# Side-chain substitutions in a minibinder against a sigma-70 ECF-like protein

A single tryptophan lies in this target's binding site, on a helix that also offers lysines, methionines and other nonpolar side chains. The target is an RNA polymerase sigma-70 ECF-like HTH domain-containing protein from Gammaproteobacteria, and its partner is a helical minibinder of 65 residues. All structures and outcomes here come from computation, not from experiment.

Target sequence: MSYTAKQEITVLLKNLKQGDKSTQDEIMKILYQELRGFAGNILRSENQTITFQATELVNEAYIRMFDSDQLDWTDRTHFLSTAIVVMRRFLVDHARKKNSNTRIPKKGYDEYDEGALVTQSFDNDVVLLDDALRDLEKLDSKQARIVELRFFGGLAEKEVAKMMKVSVSTINREWKAAKMWLMHQIRNA

Starting binder: MLNPFVKRLAKKLNEEEKKKAERYVELINEYAGGKPVSPILQYLMVFYFIDYSEDEFKDFLKDFL

Each round makes one or more substitutions in the incumbent, the best design so far, and compares the variant with it. Substituted positions always belong to the binder.

Round 1. The modeled complex suggests that S to N at position 38, Y to L at position 48 and Y to G at position 52 together loosen binding greatly. In the incumbent, Y48 on helix 3 lies against target K176, K179, M180 and M183, while loop residues S38 and Y52 only graze the target. The variant cannot be placed reliably. Losing the broad ring at position 48 is a plausible cause, but its effect cannot be separated from the loop changes.

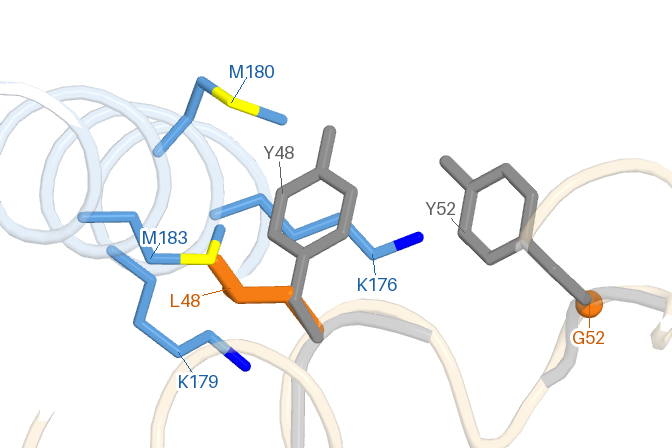
Y to L at position 48 and Y to G at position 52, overlaid on the earlier pose, with old side chains gray, new ones orange and target K176, K179, M180 and M183 blue. Throughout, dashed lines are the polar contacts of just the one model drawn; the text goes by what most predictions agree on, which may be fewer bonds.

Round 2. With P to F at position 4, R to Q at position 8 and M to L at position 45, predicted affinity falls sharply. Beforehand, binder R8 hydrogen-bonds to the backbone of target N41 and F151, binder M45 rests on target M183, and P4 has no steady partner. No dependable arrangement emerges for the variant, and no one substitution can be blamed. The starting design remains the incumbent.

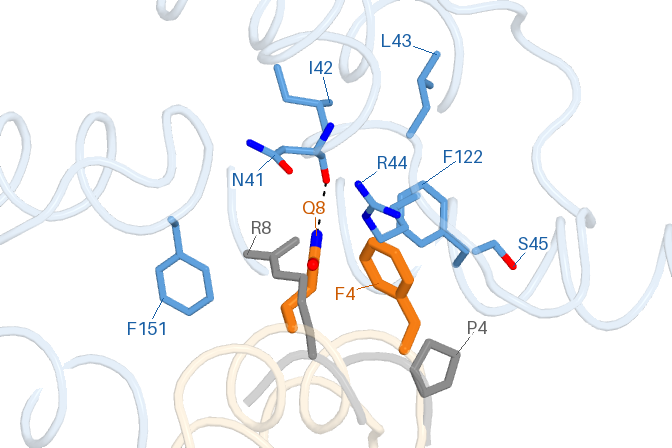
P to F at position 4 and R to Q at position 8, with target residues including N41, F122 and F151.

Round 3. The variant with F to S at position 47 is predicted to bind far more avidly than the incumbent. The phenylalanine on helix 3 leans on target W175 and K179. Serine instead hydrogen-bonds to K179 through both its side chain and its backbone, and the binder shifts on the target. A small polar residue probably suits the lysine better, and removing the ring may let the helix settle more favorably. This variant becomes the incumbent.

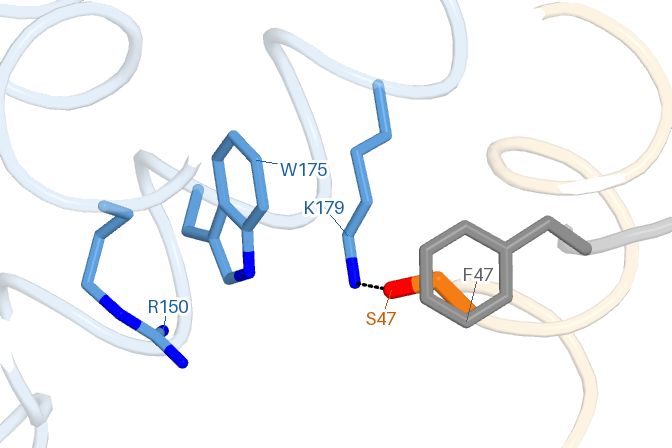
F to S at position 47, with target R150, W175 and K179.

Round 4. Modeling suggests that Y to D at position 52 leaves binding essentially unchanged. Either residue in this loop only brushes target K176. Aspartate could in principle pair with a lysine, but no salt bridge forms, so opposite charges nearby do not guarantee a gain. Y52 stays.

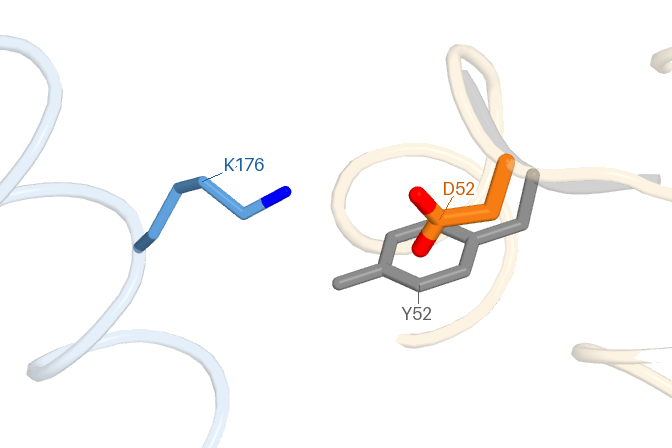
Y to D at position 52, beside target K176.

Round 5. After R to Q at position 8, predicted affinity is maintained. In the incumbent's shifted pose, this helix 1 arginine forms a salt bridge with target E34 and a hydrogen bond to the backbone of target F151. Glutamine keeps neither and just reaches target N41. Meanwhile target D125 gains packing from binder F5 and loses its hydrogen bond to the backbone of binder I40. The arginine's bonds may be worth little overall, perhaps because water competes for them. The incumbent stands.

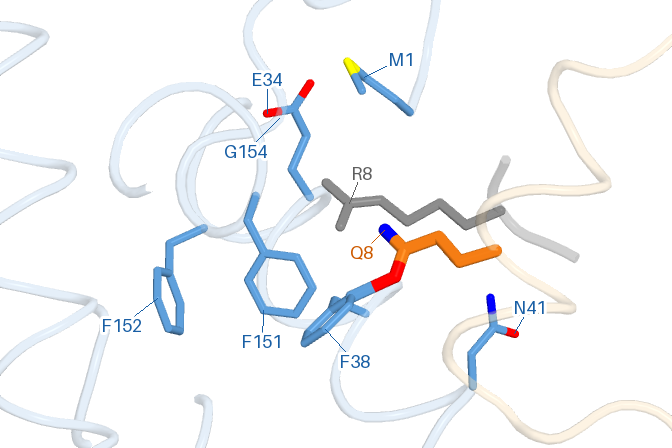
R to Q at position 8, with target residues including E34, F38, N41 and F151.

Round 6. The variant with A to S at position 32 is expected to bind about as well as the incumbent. Neither residue makes lasting contact with the target from this spot on helix 2, so the added hydroxyl has no partner across the interface. Binder I40 picks up packing against target F151 without evident benefit, and A32 is retained.

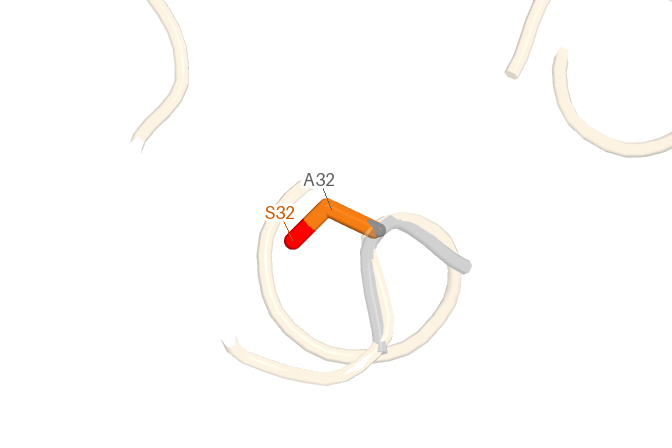
A to S at position 32, with no target residue near enough to be drawn.

Round 7. The modeled complex indicates that R to N at position 8 makes no real difference to binding. The short amide gives up arginine's bonds to target E34 and F151 and merely skims target N41 and R44, while binder F5 loses contact with target F38. Both amides are thus tolerated here, which hints that the glutamine alone does not account for round 2, although that incumbent was different. R8 stays.

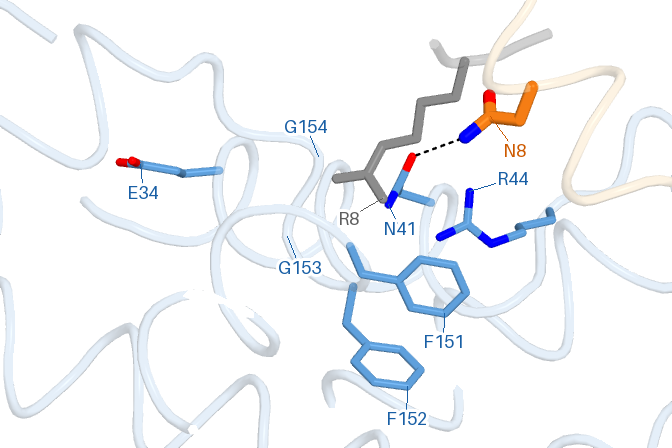
R to N at position 8, with target residues including E34, N41, R44 and F151.

Round 8. With D to E at position 63, computed affinity holds steady. The aspartate on helix 4 has only a glancing contact with target R187, and the longer glutamate has no steady contact at all. The backbone hydrogen bond from binder I40 to target D125 again disappears at no apparent cost. Position 63 seems peripheral, and the substitution is not kept.

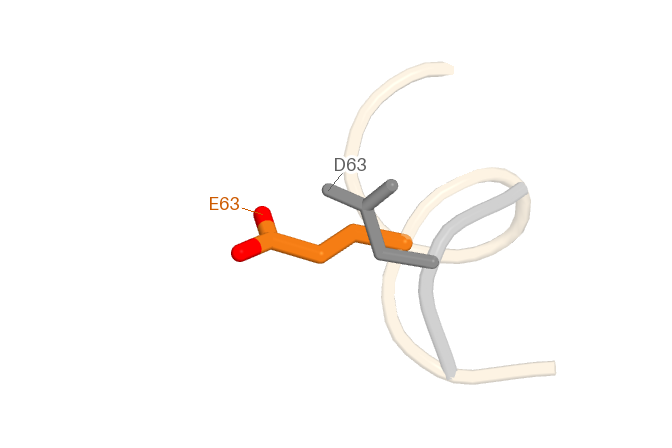
D to E at position 63, with no target residue within drawing range.

Round 9. The variant with L to A at position 41, L to V at position 44 and F to W at position 64 is expected to bind far less avidly than the incumbent. All three original side chains touch target M183. Alanine loses that contact and scarcely reaches target I186, valine no longer meets target L182, and tryptophan keeps target M183 and R187 but loses H184. Binder F5 and F60 also part from target F38 and M180, respectively, though binder R8 gains a hydrogen bond to the backbone of target N41. Thinner nonpolar packing probably explains the loss, but each substitution's share is unknown. None is carried forward.

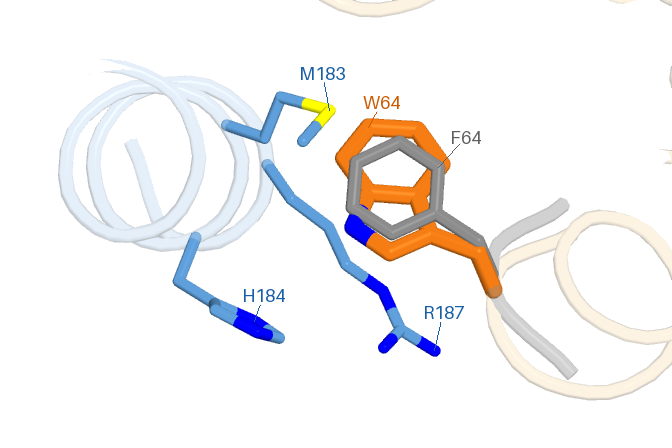
F to W at position 64, with target M183, H184 and R187.

Round 10. Modeling suggests that F to V at position 5, M to W at position 45 and S to E at position 47 loosen binding severely. In the incumbent, F5 nestles among target F38, F122 and F151, M45 meets target M183, and S47 bonds to target K179. The variant has no trustworthy pose. Valine may underfill the aromatic cluster, or the two larger residues may crowd the target helix. The set is discarded.

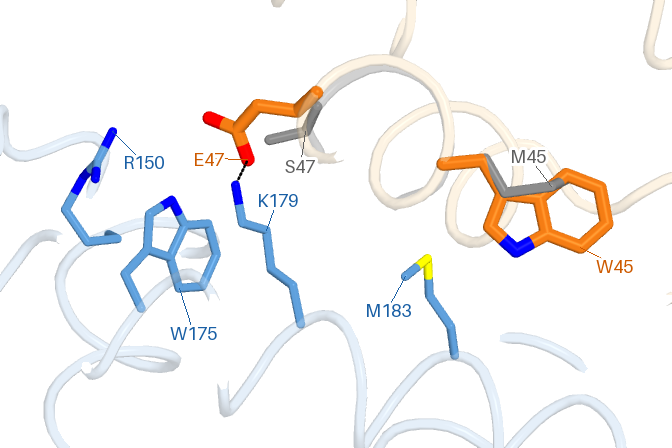
S to E at position 47 and M to W at position 45, with target R150, W175, K179 and M183.

Round 11. For D to L at position 51, predicted affinity is about the same. This loop aspartate makes only slight contact with target K176, so little seems to be forfeited when leucine makes none. Elsewhere, binder I40 gains packing with target F151 and binder F5 loses it with target F38. D51 remains.

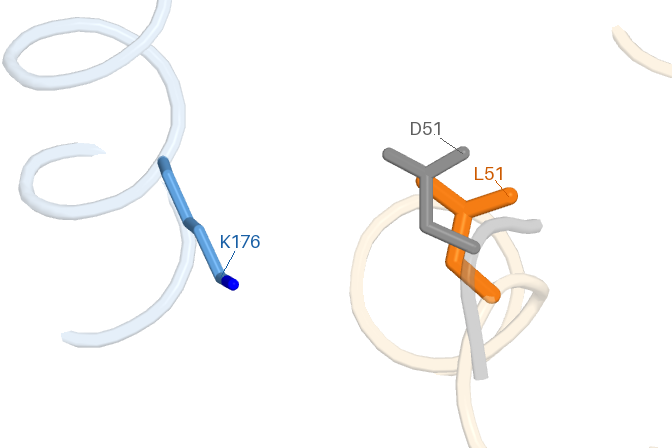
D to L at position 51, near target K176.

Round 12. The variant with K to G at position 35, S to P at position 38 and Y to W at position 43 is predicted to bind more avidly than the incumbent. On helix 3, tryptophan keeps tyrosine's contact with target F151 and also reaches target W175. In the preceding loop, proline trades serine's hydrogen bond and packing with target D125 for packing against target L128, while position 35 stays out of contact. Binder I40 adds contacts with target F151 and I186, and binder F5 with target D125. Broader nonpolar coverage is a reasonable explanation, though the credit belongs to the group. All three enter the new incumbent.

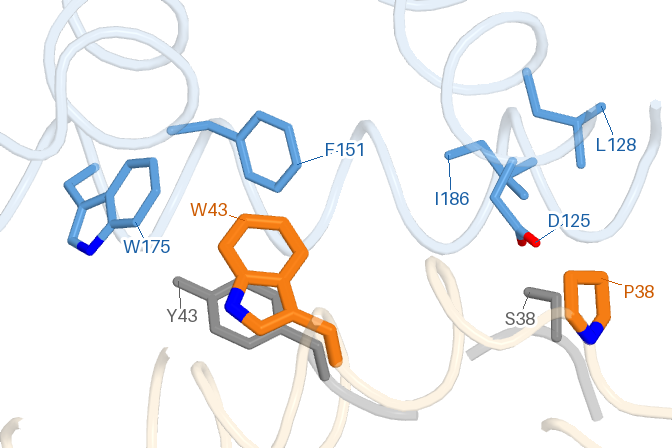
Y to W at position 43 and S to P at position 38, with target D125, L128, F151, W175 and I186.

Round 13. The modeled complex suggests that Y to E at position 48 does not appreciably change binding. Tyrosine covers target K176, M180 and M183, whereas glutamate lies along K176, K179 and M183 and forms salt bridges with both lysines. In exchange, the binder loses the S47 side-chain bond to target K179, the F49 contact with target M180, and a salt bridge that D51 makes with target K176 in this incumbent. Gains and losses appear to cancel, and Y48 stays.

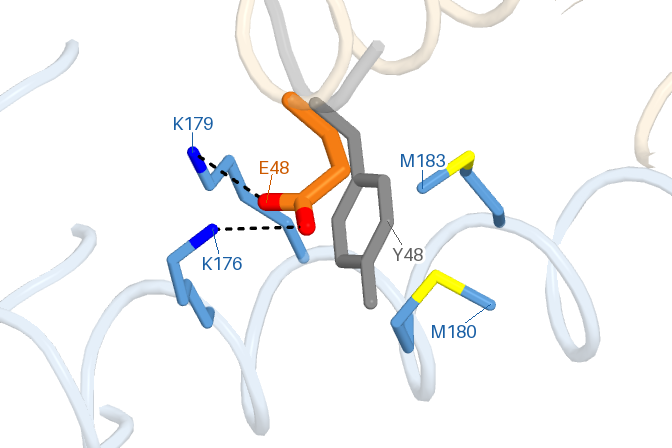
Y to E at position 48, with target K176, K179, M180 and M183.

Round 14. With Y to R at position 52, predicted affinity decreases. Tyrosine lightly touches target K176, while arginine finds no stable partner. Farther off, binder R8 loses its salt bridge to target E34 and its packing against target F38. Since aspartate was tolerated at position 52, positive charge near the target's lysines may be the problem, but the local contacts do not establish this. The incumbent is unchanged.

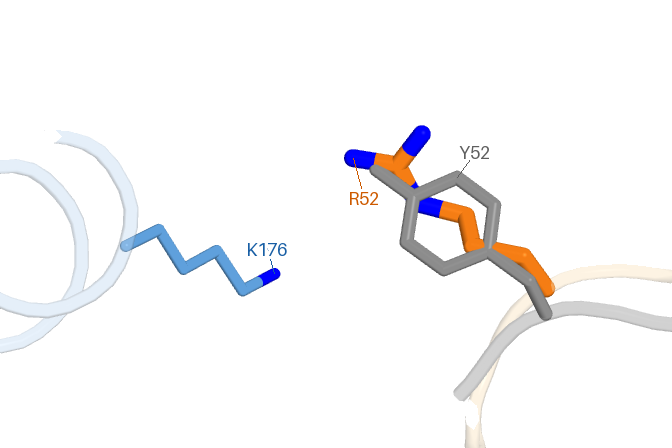
Y to R at position 52, near target K176.

Round 15. The variant with D to F at position 51 is expected to bind far less avidly than the incumbent. It removes the salt bridge to target K176, and no reliable pose is found. Leucine was tolerated here in round 11, but that incumbent lacked the bridge, and when the bridge vanished in round 13, binder E48 supplied another. An acidic partner for K176 may therefore matter in the present design, or the bulky ring may itself be disruptive. D51 is kept.

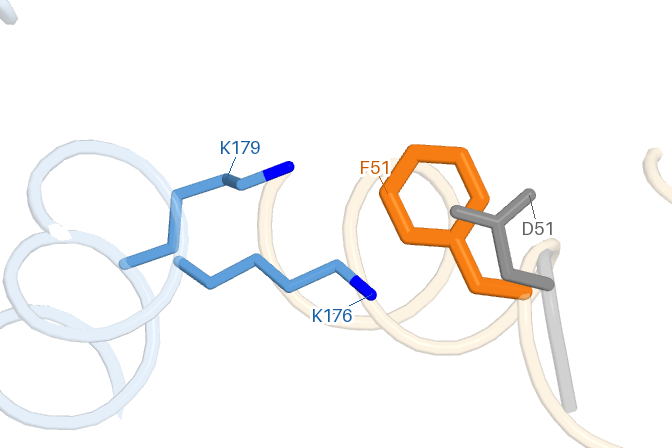
D to F at position 51, overlaid on the earlier pose, with target K176 and K179.

The best design overall is the round 12 variant, which differs from the start by G35, P38, W43 and S47. It is predicted to bind far better than the starting design, and its interface is modeled with confidence.

Final binder: MLNPFVKRLAKKLNEEEKKKAERYVELINEYAGGGPVPPILQWLMVSYFIDYSEDEFKDFLKDFL

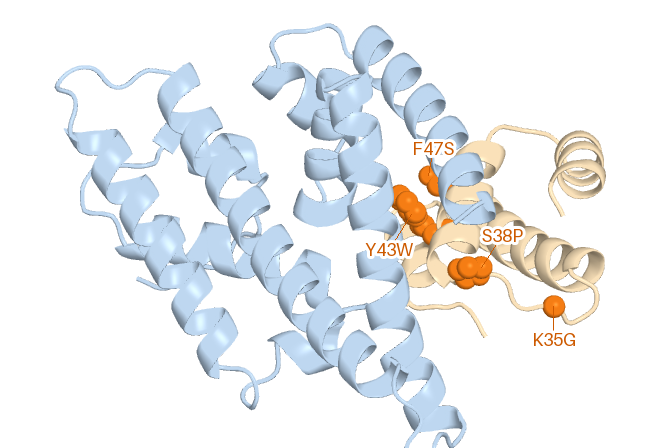
The whole final complex, with the target pale blue, the binder pale orange and side chains that differ from the start as orange spheres.

The predictions favor a largely nonpolar face built on binder helix 3. Binder L41, L44, M45, Y48 and F49, joined by F60 and F64 from helix 4, cover the target helix around M180 and M183. Binder F5, I40 and W43 gather around target F151, with W43 extending to target W175 and binder P38 resting on target L128, although these last two substitutions were favored only as part of a group. The clearest single preference is for a small hydrogen-bonding residue at position 47, facing target K179. Near target K176, the models favor keeping aspartate at position 51 and accept tyrosine or glutamate at position 48. Positions 8, 32 and 63 tolerate the single substitutions tried.

The predictions argue against phenylalanine at position 47 or 51 and arginine at position 52. More tentatively, since the evidence comes from combined substitutions, they also discourage shrinking the nonpolar side chains at positions 5, 41 and 44.